A glutamate juts from a helix of the Psp operon transcriptional activator, a protein from Gammaproteobacteria, with a leucine and a methionine on neighbouring turns. That mix of charge and grease faces the 92-residue minibinder edited here. All structures and binding effects are model predictions, so experiments might show something different.

Target sequence: MLLLPPLRERQQDIPLLAEHFAMKMCQELGYELFAGFSEKCHQSLLSYPWPGNVRELKNVVERAIYQNPDPSNPIEELVFNPFASHAEIKTEAKESDWSLPLDYKEWQQQQDTQMLNQALTEAQHNQKRAAQLLGLSYHQFRGMLRKYKMV

Starting binder: SSFYRFMNEELFKELVRRLREAGFSEEVIRIVKQIRRILKLIREPSKDIKSGKRSSSSRSYLFTLYRRLFRALRALRELVRRFRRVASREAN

A model of the two together, with the target as the first chain:
């Protein structure tokens, strides 16, 4: 028998599980990518006590994906009470500089290295924990470290 | 070292135009737009930042953005690879 704490006691798992359910539902609906949760929505995921635990999280997320009329838009609101209403907003911020054409390979390595370093720092250099933060298996994480000569 | 003129509105409109003229699918265009949105969010200051420190919630959100970026970059690479294979066949 698995003895797992309630979601409110393992907050780092909530975003990973929510993303898993969202991506799986998007795949079932034929969407290439999940467009993510807004930051406000992310905060709601972390602050809600999840009395129905993982089953409630799955249902809430799948409903949000199914009811989203445009899969290119992030999920802006979650309905924890089925009688709640919602609204849609999209805004662009001021730009910064880009160089065209992109040196994609070098740029991707810089992004990957930054992600790996930040995850290691947050995990206090525990590699298994750092991999979990990025949603990677331990073997995938170590593979990336070797790829970029970080070990 | 890569850099990000990708964020300039006029330069981005021109990039999208050139991608369409080159024959890239609307799915590629959508992924490029998603990458741009993710990069804007990564660079944007969080309202939860106080005295140069990012809150636990805001750091958690940052890692969701990193995971999304990672997935979007892989999807883009795969679609571009498929496009190049098709373009090579049509040139023959």
């Amino acid at each position: 028998m698995l003895l797992l704490p309630p979601l409110r006691e393992r907050q780092q798992d909530i975003p990973l599980l929510a993303e898993h359910f969202a991506m799986k539902m998007c795949q079932e609906l034929g969407y290439e990518l999940f467009a993510g949760f807004s930051e406000k929505c992310h905060q709601s995921l972390l602050s809600y006590p999840w009395p129905g635990n993982v089953r409630e999280l799955k249902n809430v997320v799948e409903r949000a994906i199914y009811q989203n009329p445009d899969p290119s838009n992030p999920i802006e609101e979650l309905v924890f009470n089925p009688f709640a209403s919602h609204a849609e907003i999209k805004t662009e911020a001021k730009e910064s500089d880009w160089s065209l054409p992109l040196d994609y390979k070098e740029w991707q390595q810089q992004q990957d290295t930054q992600m790996l370093n930040q995850a290691l720092t947050e995990a206090q250099h525990n590699q298994k924990r750092a991999a979990q933060l990025l949603g990677l298996s331990y073997h995938q994480f170590r593979g990336m470290l070797r790829k970029y000569k970080m070990v | 070292s890569s850099f990000y003129r990708f964020m300039n509105e006029e330069l981005f409109k021109e990039l999208v135009r050139r991608l369409r003229e080159a024959g890239f699918s609307e799915e590629v265009i959508r992924i490029v737009k998603q990458i741009r949105r993710i990069l804007k969010l990564i660079r944007e200051p969080s309202k939860d930042i106080k005295s140069g420190k990012r809150s636990s919630s805001s750091r958690s959100y940052l890692f969701t953005l990193y995971r999304r970026l990672f997935r979007a970059l892989r999807a883009l690479r795969e679609l571009v690879r498929r496009f190049r294979r098709v373009a090579s066949r049509e040139a023959n």

## Design 1: position 63

The edit is F to I at position 63, where the binder's ring rests against target Q118, A119 and E122. Versus the starting design, this variant is predicted to be the weaker binder. No reliable pose emerges; perhaps branched isoleucine cannot cover the same surface. The starting design remains the working design.

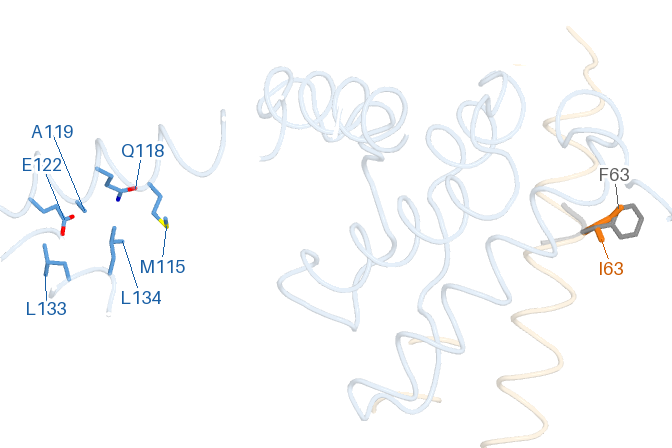
F to I at position 63 near target Q118, A119 and E122, with the old side chain gray, the new one orange and target residues blue. Only one of the repeated predictions is pictured each time, with dashes for its possible hydrogen bonds; the text goes by what most predictions agree on, which may be fewer bonds.

## Design 2: position 5

R to A at position 5 shortens a side chain that only grazes target S99. The modelled complex is about as stable as before. Alanine brushes target W98 instead, suggesting a marginal position, and the edit is dropped.

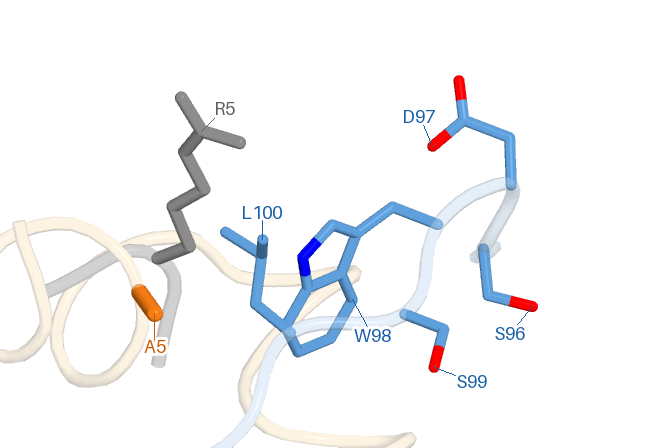
R to A at position 5 beside target W98 and S99.

## Design 3: position 59

R to Y at position 59 replaces an arginine salt-bridged to target E122. The result is a predicted affinity gain, and this becomes the working design. Tyrosine finds no steady partner, while the pose shifts and binder L39, Y61 and F63 each give up a contact. The contacts don't explain the gain.

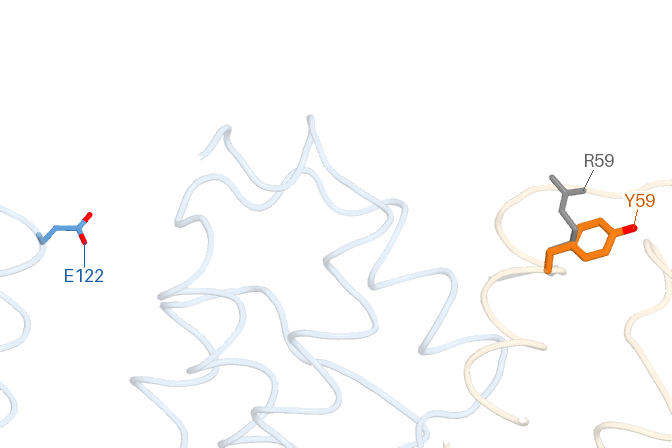
R to Y at position 59 with target E122.

## Design 4: positions 64 and 83

The edits are T to S at position 64, which lightly touches target P15, E19 and H42, and F to H at position 83, which has no steady partner. With both in place, predicted binding is stronger, and both are kept.

Binder S64 still skims target E19 and H42, and binder H83 stays unengaged. In a shifted pose, binder Y59, S60 and F63 settle against target E122, H42 and Q118 respectively. The smaller serine may let the helix seat better, but neither edit is tested alone.

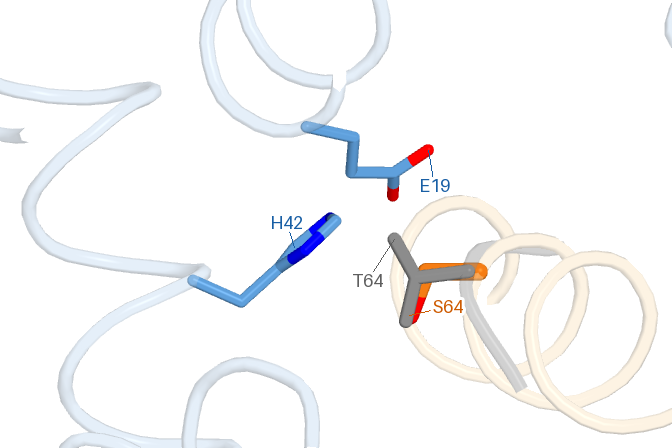
T to S at position 64 near target E19 and H42.

## Design 5: position 61

Next is Y to R at position 61. The tyrosine lies against target S38, E39 and H42, and also has a backbone hydrogen bond with H42. This variant is predicted to bind far more weakly than the working design and is discarded. It has no trustworthy pose, suggesting that a flat ring suits this spot better than a flexible cation, even beside a glutamate.

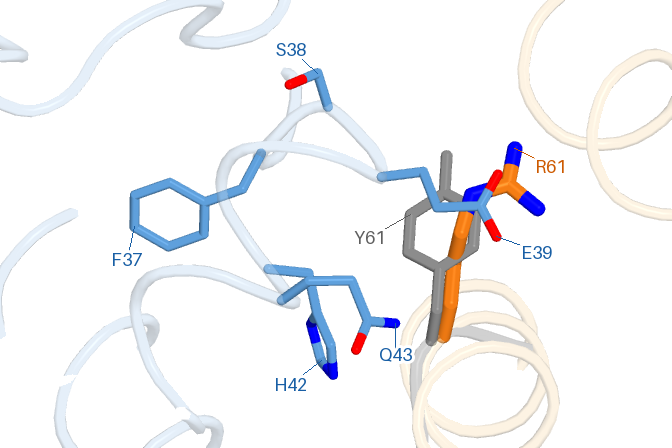
Y to R at position 61 among target S38, E39 and H42.

## Design 6: position 59

Y to R at position 59 restores the original residue, replacing a ring that now leans on target E122. Versus the working design, this is computed to be a much weaker binder, so tyrosine stays.

The salt bridge to target E122 returns, but the pose moves. Binder L69 meets target M115, and binder R77 approaches the like-charged target K147. That repulsion may contribute; in any case, both comparisons at position 59 favor tyrosine.

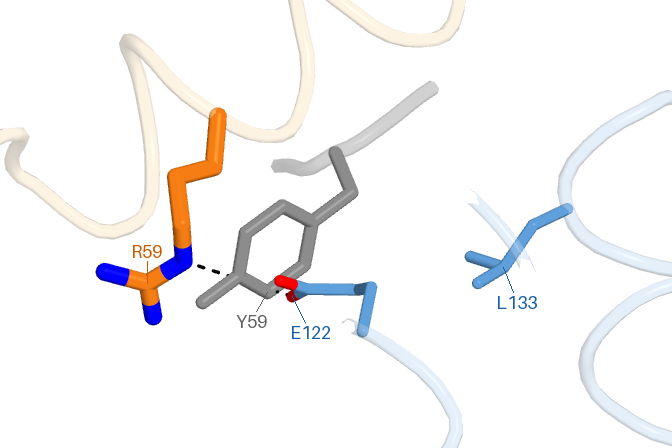
Y to R at position 59 near target E122 and L133.

## Design 7: position 71

R to Y at position 71 changes a residue that pairs with target E19 and lies along target M23. The edit is predicted to stabilize the complex and joins the working design.

Tyrosine keeps the M23 contact, and as the pose shifts, binder R68 picks up a salt bridge to target E19 and reaches target F34. Binder R68 loses its hydrogen bond to the target A35 backbone, while binder Y59 and F63 leave target E122 and Q118. The likely benefit is a division of labour, with a ring on the methionine and a neighbouring arginine on the charge.

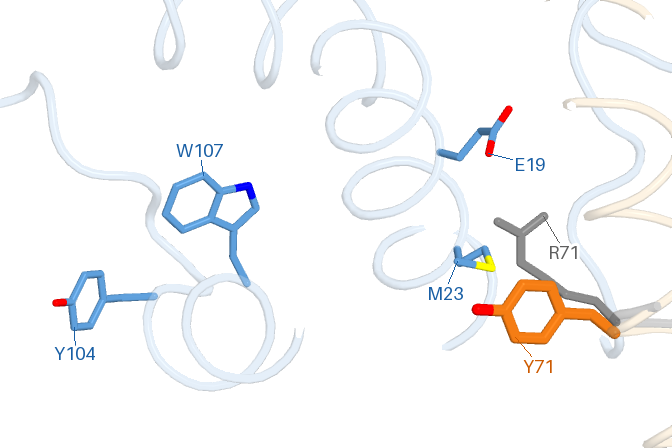
R to Y at position 71 near target E19 and M23.

## Design 8: positions 57 and 68

This design combines S to T at position 57, which hydrogen-bonds to target Q43, with R to K at position 68, which contacts target E19, F34 and G36. The pair brings a large predicted affinity loss and is dropped. The model cannot place it with confidence. Lysine lacks arginine's broad, flat tip and threonine adds a branch, so either could be responsible.

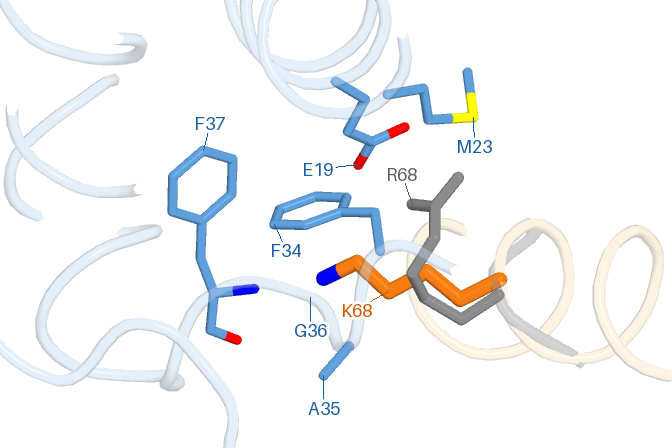
R to K at position 68 near target E19, F34 and G36.

## Design 9: position 72

A to L at position 72 enlarges a residue just within reach of target L33. With leucine in place, modelled binding is weaker, so alanine stays. Leucine touches L33 no more firmly, and in the shifted pose binder I31 loses that residue while binder R68 lies less closely against target E19. Binder Q34 and R68 gain contacts with target L33 and A35 respectively, but the bulk seems to disturb the fit overall.

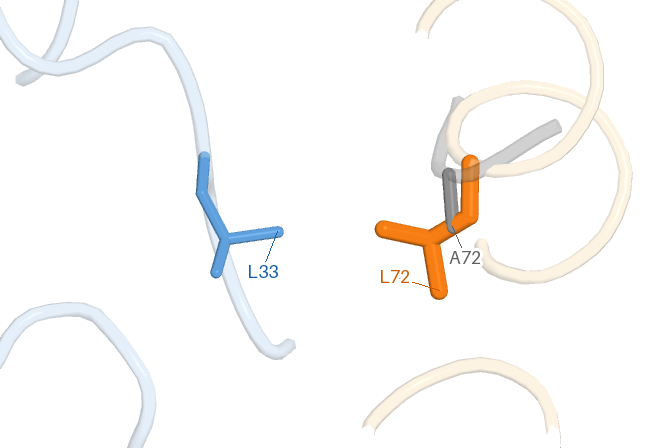
A to L at position 72 beside target L33.

## Design 10: position 44

E to R at position 44 reverses a charge with no lasting target contact. In predicted binding, this variant is about level with the working design and is not kept. Arginine also finds no partner, which probably explains the tie, although binder Q34 now meets target A35.

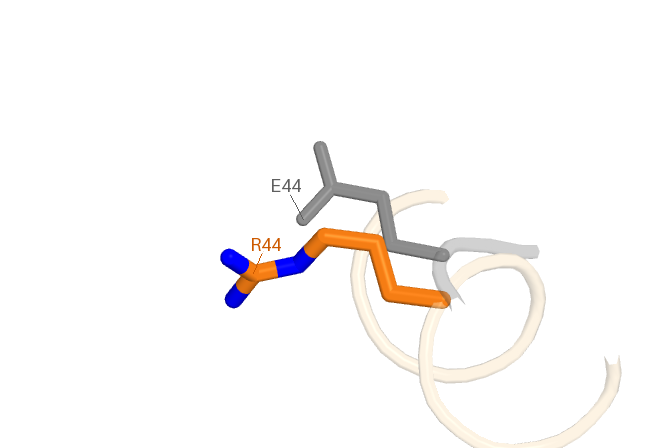
E to R at position 44, with no target residue close enough to draw.

## Design 11: position 61

Y to R at position 61 is tried with binder Y71 now present, again replacing the ring against target S38, E39 and H42. Versus the working design, it is predicted to be far weaker and is set aside. Once more no dependable pose appears, reinforcing the case for the ring.

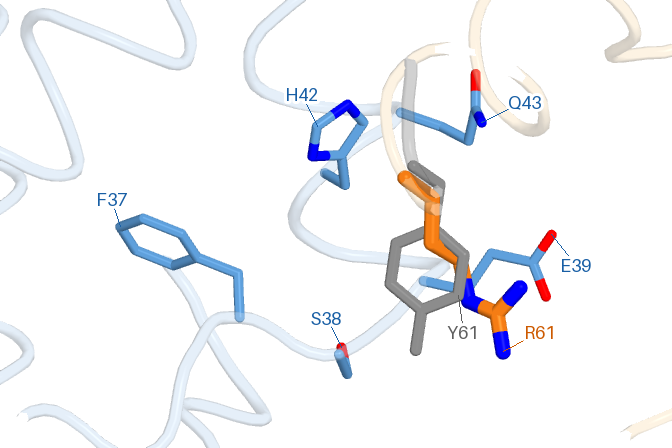
Y to R at position 61 beside target S38, E39 and H42.

## Design 12: positions 67 and 71

The edits are R to F at position 67, which touches target L16 and salt-bridges to E19, and Y to K at position 71, which rests on target M23. Together they are predicted to destabilize the complex severely, and neither is kept. The pose is uncertain. Losing the salt bridge, the ring on methionine, or both could account for it.

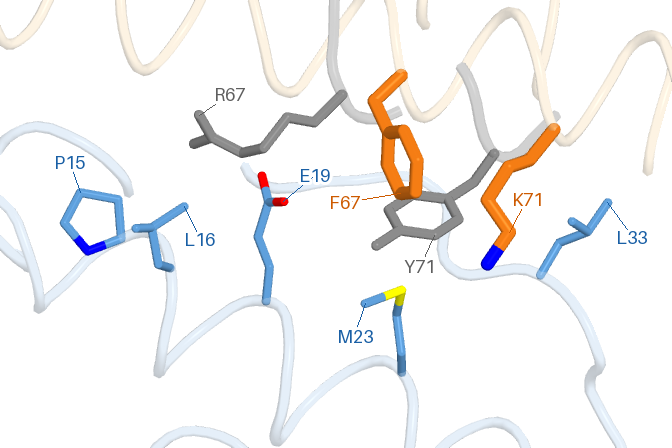
R to F at position 67 and Y to K at position 71 near target L16, E19 and M23.

## Design 13: position 45

P to K at position 45 replaces a proline with no steady hold on the target. Predicted affinity rises, and lysine enters the working design. The pose adjusts, and the lysine lies along target E39 and forms a salt bridge with it. That pairing is the likely reason, though removing proline may also relax the helix.

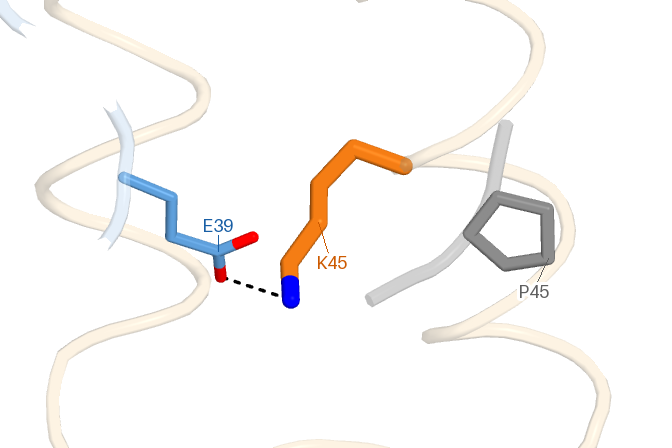
P to K at position 45 with target E39.

## Design 14: positions 9 and 31

Here the edits are E to K at position 9, which has no steady partner, and I to A at position 31, which sits against target L33. With both in place, computed binding is about the same, and neither is adopted. Binder K9 stays free and A31 only grazes target L33. A shift brings binder A75 onto target L33 and binder Q34 onto target A35, possibly compensating.

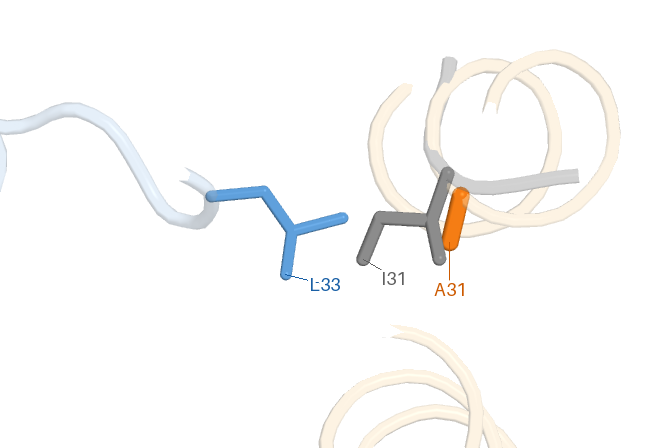
I to A at position 31 beside target L33.

## Design 15: position 76

L to F at position 76 alters a residue without stable target contact. The variant is predicted to bind much like the working design, so leucine stays. The ring finds no partner either, and a shift that brings binder Q34 against target L33 apparently adds little.

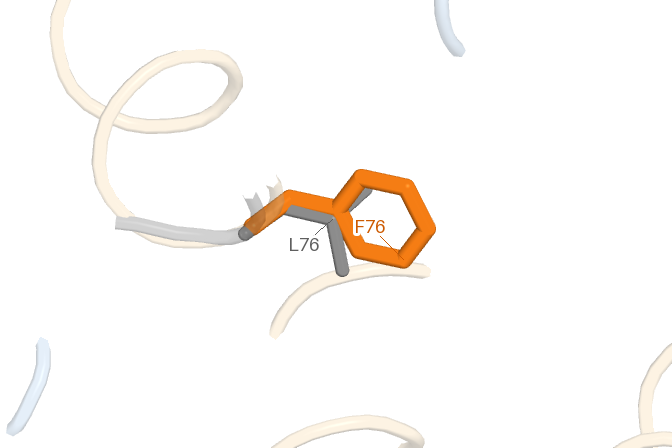
L to F at position 76, with no target residue near enough to show.

## Design 16: position 31

I to A at position 31 now comes alone, trimming the side chain against target L33. Versus the working design, it is predicted to be an equally good binder and is not adopted. Alanine keeps only a faint touch, but the pose moves so that binder Q34 and A75 both meet L33, probably covering for the isoleucine.

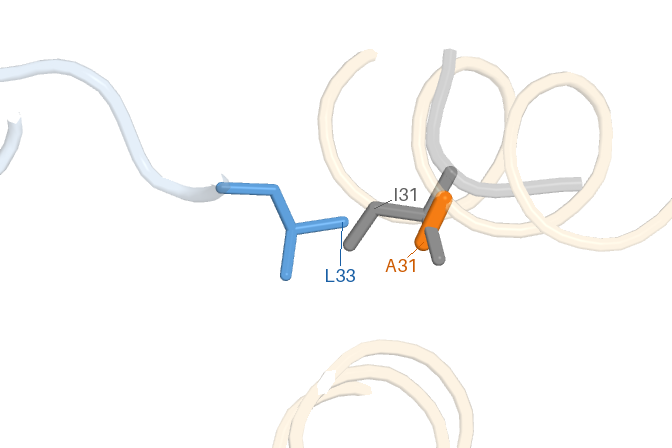
I to A at position 31 next to target L33.

## What the target wants

The best design overall is design 13, which has a confidently modelled interface and is predicted to bind far better than the start. It carries K45, Y59, S64, Y71 and H83.

Final binder: SSFYRFMNEELFKELVRRLREAGFSEEVIRIVKQIRRILKLIREKSKDIKSGKRSSSSYSYLFSLYRRLFYALRALRELVRRHRRVASREAN

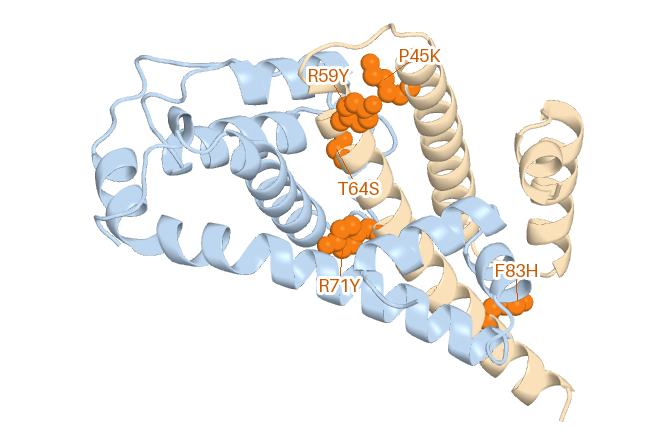
The final complex, with the target pale blue, the binder pale orange and side chains that differ from the start as orange spheres.

The predictions favor rings on the binder's long last helix: Y61 against target E39 and H42, and Y71 on target M23. They favor positive charge within reach of the target's glutamates, with binder K45 at E39 and binder R67 and R68 at E19, although those arginines were only changed in paired edits. Binder S60 hydrogen-bonds to target H42, and binder R30, Q34 and R37 engage the target's loops.

Binder Y59 and F63 also fare better than the alternatives tried, despite lacking steady contacts in the final pose. Position 72 prefers small alanine to leucine, while positions 5, 31, 44 and 76 tolerate the changes tested. Above all, the predictions argue against putting arginine in place of the tyrosines at 59, 61 or 71, however inviting the nearby glutamates look.